User: An isoleucine stands out as the only helical residue in a binding site otherwise made of loops. It belongs to an unannotated protein from a freshwater metagenome, possibly a single domain of it.

The target sequence is: MRVPIVIRSGLLLGGFSLITLTGCSSSSSEDCSVPVREELDPSHLLHITDPSIAVYKSDPPTSGAHLATSAPAGLVRAALLPAIQVTILERGDVLVQYRDPADLPALEGVVSNRVVVAPQPSLTARAVVTAWTYKLTCKAIDIEAITSFADAHAGKVQEH

The starting minibinder is: QAFAEFLREFEDSEFMRILREAENRGDRDEIREFLAAFVADVSIETLELILQFLYYLIQKNKNDEDSLFWHVFRHLMEILKRRRRRRRQQQQ

Predicted structure:
């Protein structure tokens, strides 16, 4: 019986290649979003002297005006001003901010020379993880998602 | 302190007078020619102070992102970027 016209149906050629090639590298979990790339803030090259004048389009911010001075590293026990948050990101660090104090013990292990952990009671999510122009939003703590984000972005020094 | 002194001196500058007049007239084209001539003569360090001052005004006044002040800020930021790149290349 000869009905092999189906053999050259373009569905196999086009469908397989397109479907397999559309596999985005971004991954998400039930607890954290897919990492979002945010637009570069037009003030991103500007050093400011007064952190209180800074205004950002995104909260927490991922880029913009920042200080020329040093910013905290490692585990921080007080909320950070937005300009300090951006200063941390501009130097190539990843910032893990958590809303609920009870979440700190789970997050202590992610602290490193390139990962800052700090409280942020104003968050609507349980945690938000930022790097320069990237944001991961978590409705629950997922250490694997947070660590994967940090590994992807830590050490990307910004031009100044 | 140094920034506060810059604010007092720059507020009355020729740059700010021309910028405010261009805003009052709604004239965006004239200001481009002025900016090109102006930045040719200023150092990178002075351009950074001007940008910090404009950023302060924009945020204090809550200027719309379509405003002339935001337009000027973005234009000068691009010039700063090019000047910094050129300085690095020349310093080798």
């Amino acid at each position: 019986m000869r009905v092999p016209i189906v053999i050259r149906s373009g569905l196999l050629l086009g469908g397989f290649s397109l479907i397999t090639l559309t596999g985005c590298s971004s991954s998400s979990s039930e607890d954290c979003s897919v990492p979002v790339r945010e637009e570069l803030d037009p003030s991103h090259l500007l050093h400011i002297t007064d952190p209180s004048i800074a205004v950002y389009k995104s909260d927490p911010p991922t880029s913009g005006a920042h200080l020329a001075t040093s910013a905290p590293a490692g585990l921080v026990r007080a909320a950070l001003l937005p300009a300090i948050q951006v200063t941390i990101l501009e130097r190539g660090d990843v910032l893990v901010q958590y809303r609920d104090p009870a979440d700190l013990p789970a997050l202590e292990g992610v602290v490193s020379n390139r990962v800052v952990v700090a409280p942020q009671p104003s968050l609507t999510a349980r945690a938000v993880v930022t790097a320069w122009t990237y944001k991961l939003t978590c409705k629950a703590i997922d250490i694997e998602a947070i660590t994967s984000f940090a590994d992807a972005h830590a050490g990307k020094v910004q031009e100044h | 302190q140094a920034f506060a002194e810059f604010l007092r001196e720059f507020e009355d500058s020729e740059f700010m007078r021309i910028l405010r007049e261009a805003e009052n007239r709604g004239d965006r084209d004239e200001i481009r020619e002025f900016l090109a001539a102006f930045v040719a003569d200023v150092s990178i360090e002075t351009l950074e102070l001007i940008l910090q001052f404009l950023y302060y005004l924009i945020q204090k006044n809550k200027n719309d992102e379509d405003s002339l002040f935001w337009h000027v800020f973005r234009h000068l930021m691009e010039i700063l970027k090019r000047r910094r790149r050129r300085r690095r290349q020349q310093q080798q």

How are changes to the binder judged?

Expert: All structures and outcomes here are computed predictions about the interface, not measurements. Each trial alters the incumbent, the best design so far, and is compared with it.

User: What does R84A do?

Expert: Predicted binding is weaker. Arg84, on the binder's fifth helix, hydrogen-bonds to the target's His160 and Leu45 backbone. Alanine has neither the reach nor the polar tip to do so, which probably explains the loss. The starting design stays.

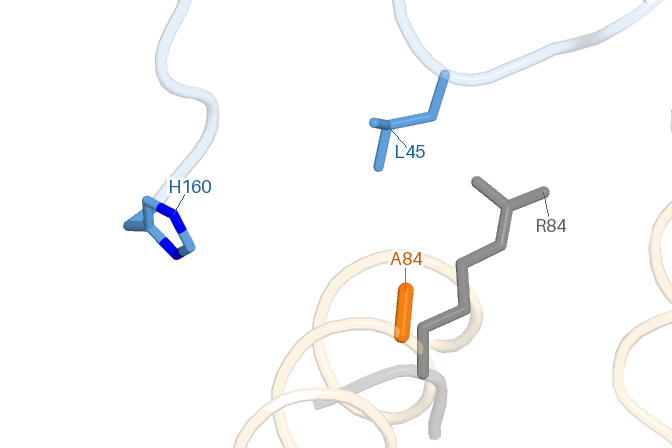
R84A beside target Leu45 and His160, with the old side chain gray, the new one orange and target residues blue. Throughout, dashed lines are the polar contacts of just the one model drawn; the text follows the consensus of the predictions, so the two can differ.

User: And Y55M, on the fourth helix?

Expert: Predicted binding is about the same, so the change is dropped. Binder Tyr55 lies against target Ser43, Leu46, Ile48, Ile53, Ala54 and Ala65, and hydrogen-bonds to the Val55 backbone. Methionine loses that bond but covers Ile53, Ala54, Val55 and Ala65. Fresh packing by binder Leu51 and Ile58 may compensate.

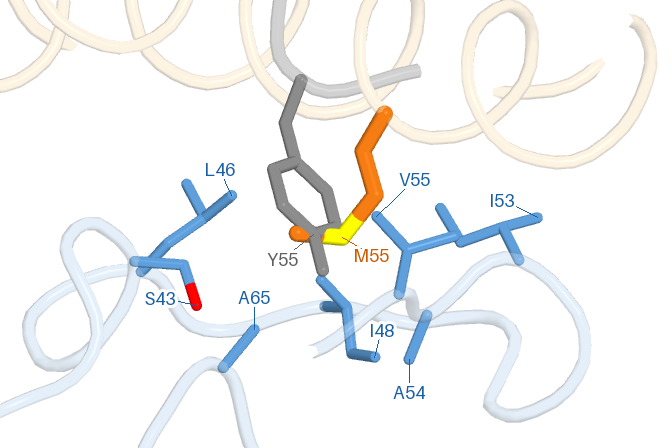
Y55M among target Ser43, Leu46, Ile48, Ile53, Ala54, Val55 and Ala65.

User: What about Y55W?

Expert: It is predicted to destabilize the complex greatly and is rejected. Tryptophan keeps only target Ser43 and Leu46, and binder Gln52 loses a hydrogen bond to target Thr49. The broad, rigid ring probably cannot settle where tyrosine or flexible methionine can.

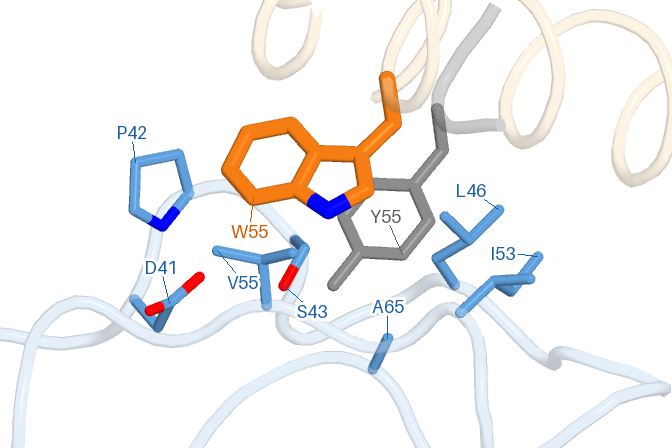
W55 from the Y55W change, near target Ser43, Leu46, Ile53 and Val55.

User: How does L51N fare?

Expert: It is computed to be roughly neutral and is not kept. Leucine and asparagine at this fourth-helix position both only graze target Leu46, suggesting little hydrophobic contact to lose.

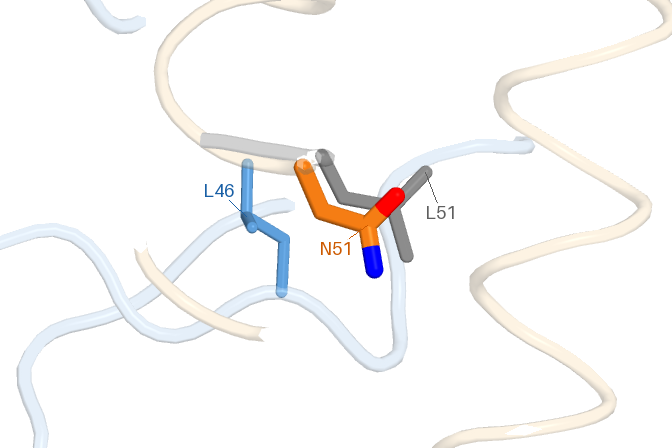
L51N beside target Leu46.

User: Suppose L51F, Q59P and M77R come together?

Expert: The set is computed to be highly unfavorable and is discarded. With no reliable pose, explanations are tentative. Proline could disrupt the fourth helix where Gln59 meets target Val55. Arginine brings charge where fifth-helix Met77 covers target Ser43, Leu45 and Leu46, and phenylalanine adds bulk near Leu46.

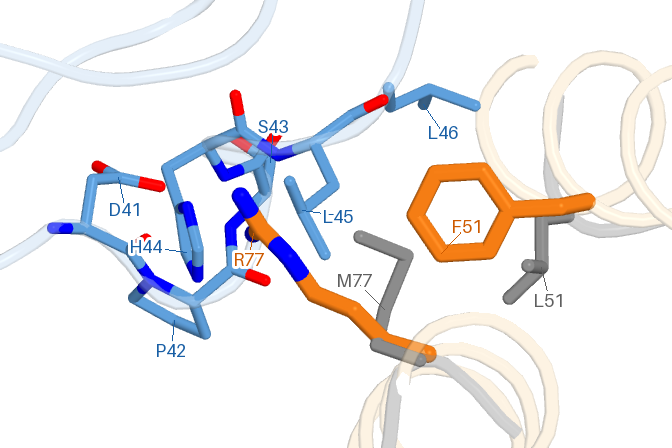
M77R and L51F laid onto the earlier pose, near target Ser43, Leu45 and Leu46.

User: What happens with Q52E?

Expert: Predicted binding is stronger, making this the incumbent. On the fourth helix, Gln52 touches target Ile48 and hydrogen-bonds to Thr49 and its backbone. Glutamate keeps these, adds a bond to the Asp50 backbone and rests against Thr49 and Ile53. Both carboxylate oxygens accept hydrogen bonds, which likely suits this loop's backbone NH groups.

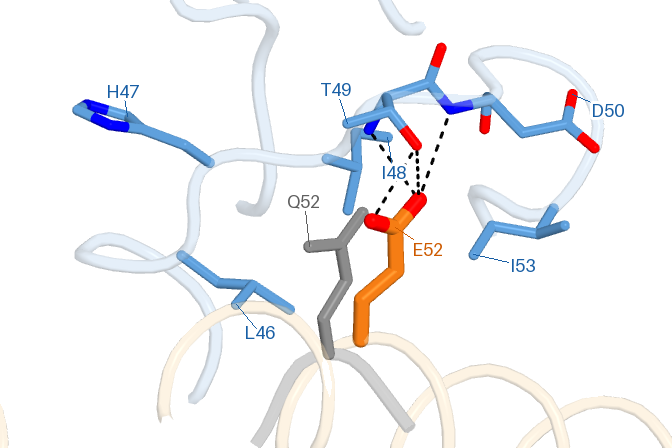
Q52E with target Ile48, Thr49, Asp50 and Ile53.

User: And Q59V with F73N and K81W?

Expert: Together they are predicted to destabilize the complex, so none is kept. Binder Val59 still meets target Val55, and Trp81, on the fifth helix, retains lysine's contact with target Leu45 while adding His160. Asn73, on that same helix, gives up phenylalanine's packing against target Ser43 and Leu46. That is a plausible cost, though the trial does not isolate it.

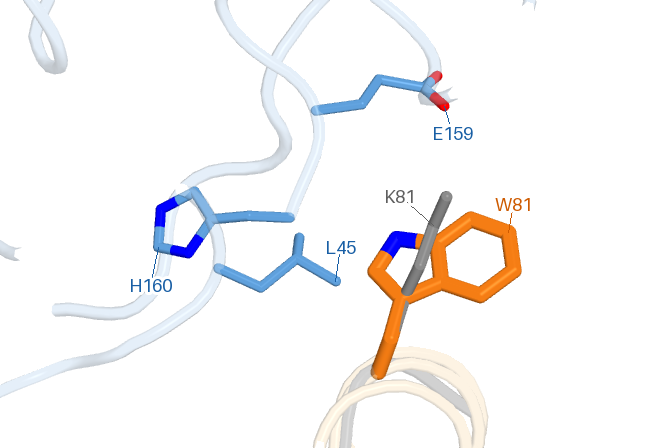
K81W near target Leu45, Glu159 and His160, with the old binder laid onto the new pose.

User: What does Q59N do?

Expert: The change is computed to be favorable and joins Q52E in the incumbent. Asparagine preserves the contact with target Val55 and adds a hydrogen bond to the Ile53 backbone, probably because its shorter side chain places the amide better. Binder Arg88 also gains a bond to the target's His160 backbone.

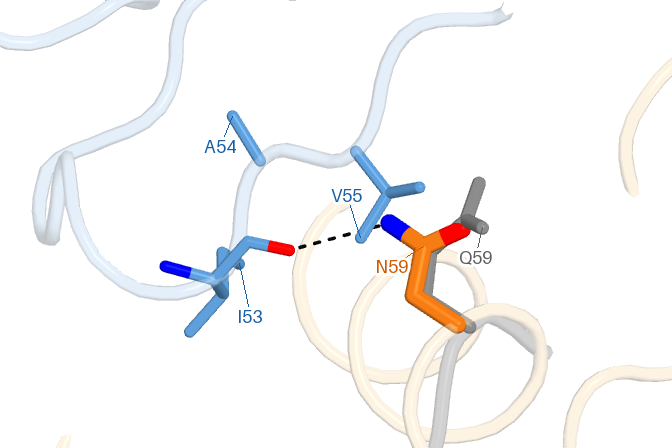
Q59N beside target Ile53, Ala54 and Val55.

User: How about Y55V, L80I and R84I?

Expert: Predicted binding is far weaker, and the incumbent stands. No dependable pose emerges. Valine is probably too short to replace binder Tyr55, and isoleucine cannot make Arg84's bond to the target's Leu45 backbone. Binder Leu80 only brushes Leu45 beforehand. The separate effects are unknown.

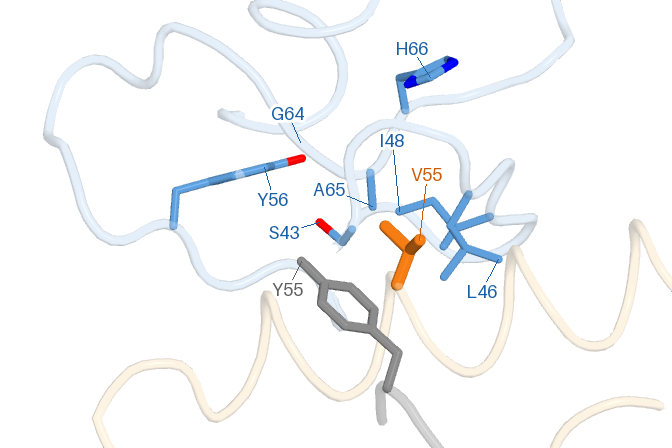
Y55V laid onto the earlier pose, near target Ser43, Leu46, Ile48 and Ala65.

User: What about E52G, Y55F and F73Y?

Expert: These are predicted to destabilize the complex severely and are dropped. The pose is uncertain. Glycine removes the side chain that bonds to target Thr49 and Asp50, phenylalanine lacks binder Tyr55's hydroxyl, and Tyr73 adds a hydroxyl near target Ser43 and Leu46. Since Y55M is tolerated, the missing hydroxyl alone seems an unlikely explanation.

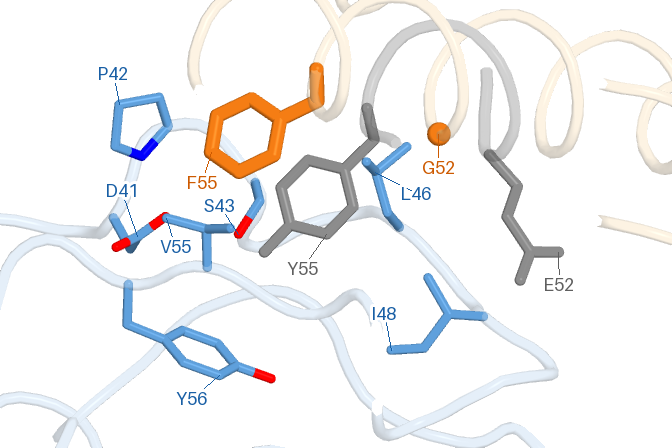
Y55F and E52G, with target Ser43, Leu46, Ile48 and Val55.

User: And E65K, F73W and R84N?

Expert: Predicted binding hardly moves, so the incumbent stays. Binder Glu65, in a loop, trades its salt bridge with target Lys57 for a like-charge encounter. Trp73 shifts from target Leu46 toward Pro42, keeping Ser43, and Asn84 loses the Leu45 backbone bond. New contacts from binder Glu48 to target His47 and binder Leu51 to target Leu46 may offset these losses.

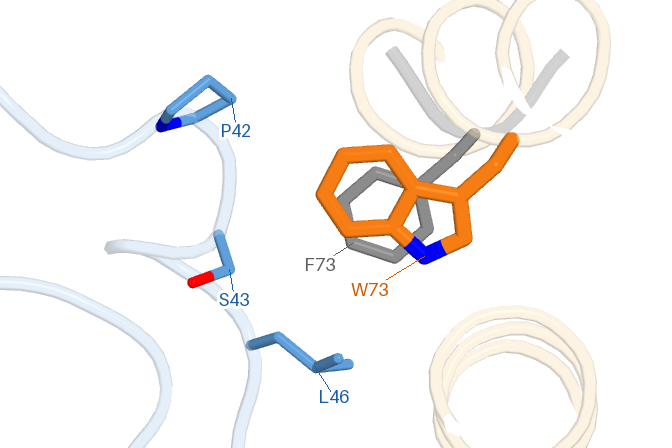
F73W beside target Pro42, Ser43 and Leu46.

User: What does K81R do alone?

Expert: It is computed to be about neutral and is not adopted. Lysine and arginine both lean on target Leu45, presumably through their similar hydrocarbon stems.

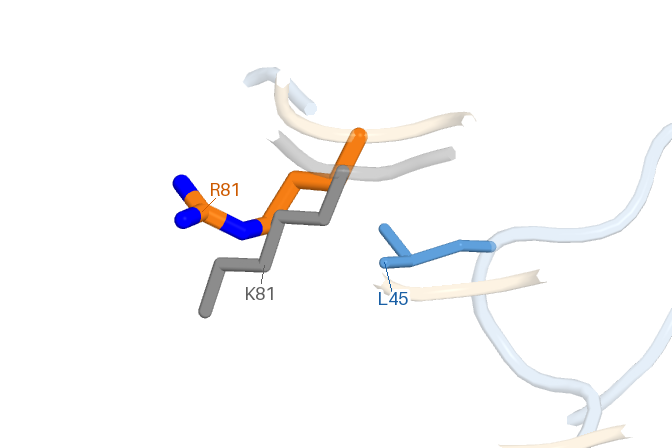
K81R beside target Leu45.

User: And K81R combined with A2T and L51G?

Expert: This combination is predicted to stabilize the complex and becomes the incumbent. Binder position 2, in the opening loop, makes no lasting target contact before or after. Gly51 still only skims target Leu46, and Arg81 still meets Leu45. Binder Glu48 now packs against target His47 and hydrogen-bonds to it, which may help. K81R alone is neutral, so the other changes probably matter, but neither is isolated.

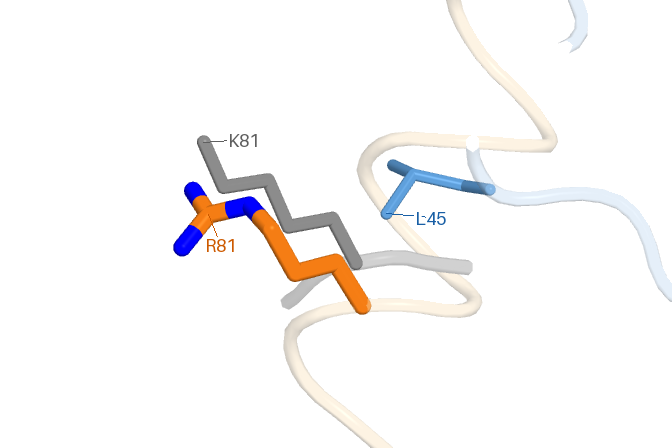
K81R, from the combined trial, next to target Leu45.

User: How do E65L, F69A and Q89E fare?

Expert: Predicted binding is weaker, and they are set aside. Leucine cannot form binder Glu65's salt bridge with target Lys57, and binder Asn59 loses its bond to the target's Ile53 backbone. Both losses also occur in the neutral E65K combination, so they are an incomplete explanation. Fifth-helix positions 69 and 89 have no steady contact with the target either way.

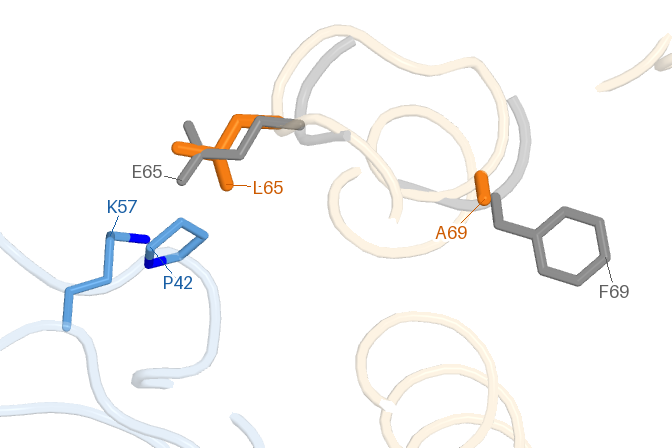
E65L and F69A, with target Pro42 and Lys57.

User: What about F6I, N63M and Q89E?

Expert: They are computed to be unfavorable and are not kept. These positions, in the first helix, a loop and the fifth helix, lack lasting target contacts before and after. Binder Asn59 again loses its bond to target Ile53, hinting at an indirect shift.

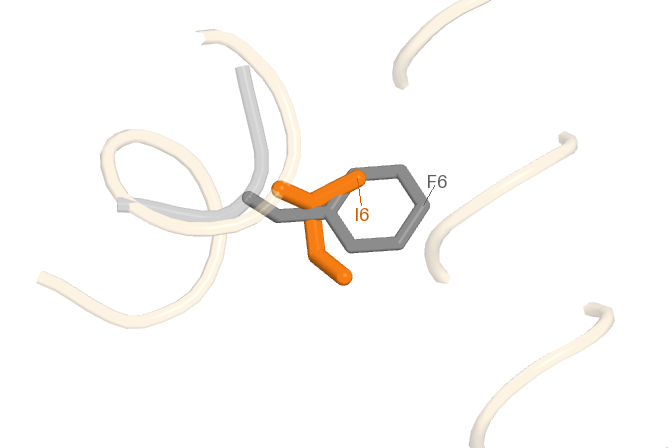
F6I, with no target residue close enough to be drawn.

User: And Q1M, L49N and R74V?

Expert: The trio is predicted to destabilize the complex, leaving the incumbent in place. None of the original residues, at the N-terminus and on the fourth and fifth helices, holds the target, and Val74 only grazes target Pro42. Binder Glu48 loses its contacts with target His47, perhaps because the neighboring L49N disturbs its helix.

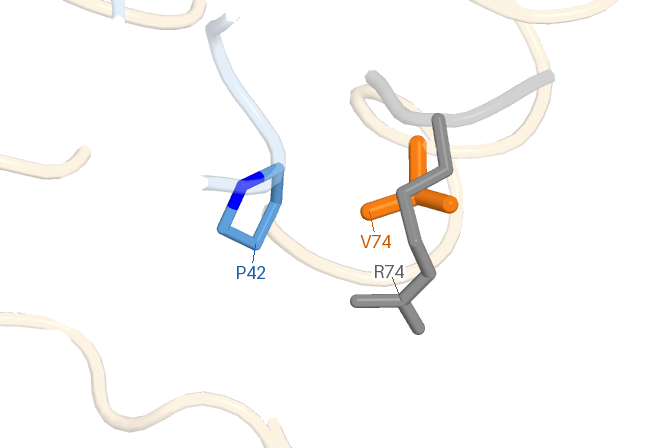
R74V near target Pro42.

User: Which design is best overall?

Expert: It carries A2T, L51G, Q52E, Q59N and K81R. Its predicted binding is far stronger than the starting design's, and its interface is modelled with confidence.

Its sequence is: QTFAEFLREFEDSEFMRILREAENRGDRDEIREFLAAFVADVSIETLELIGEFLYYLINKNKNDEDSLFWHVFRHLMEILRRRRRRRRQQQQ

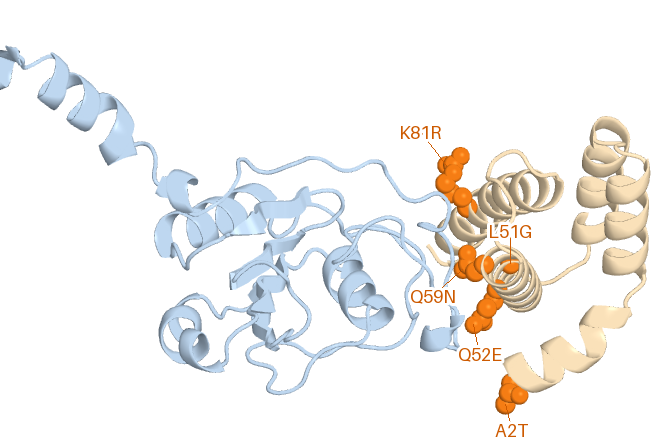
The final complex, with the target pale blue, the binder pale orange and side chains that differ from the start as orange spheres.

User: What does this target want from a binder?

Expert: The predictions favor a hydrophobic core with well-placed hydrogen bonds to the target's exposed backbone. On the binder's fourth helix, position 55 suits tyrosine or flexible methionine, lying against target Ile53, Ala54 and Ala65. The clearest gains come from glutamate at binder position 52, facing target Thr49 and Asp50, and asparagine at 59, reaching the Ile53 backbone. Binder Glu48 adds a bond to target His47.

On the fifth helix, the favored design covers the target from Pro42 to Leu46 with hydrophobic Trp70, Phe73 and Met77, while position 81 accepts lysine or arginine. Binder Arg84 bonds to the target's Leu45 backbone and His47, and is preferred over alanine. Salt bridges from binder Glu65 to target Lys57 and binder Arg88 to target Glu159 complete the rim, though neither is tested alone.

The predictions argue against tryptophan at binder position 55 and alanine at 84. Less certainly, since these appear only in combinations, they discourage glycine at 52, valine at 55, proline at 59, a small polar residue at 73 and charge at 77.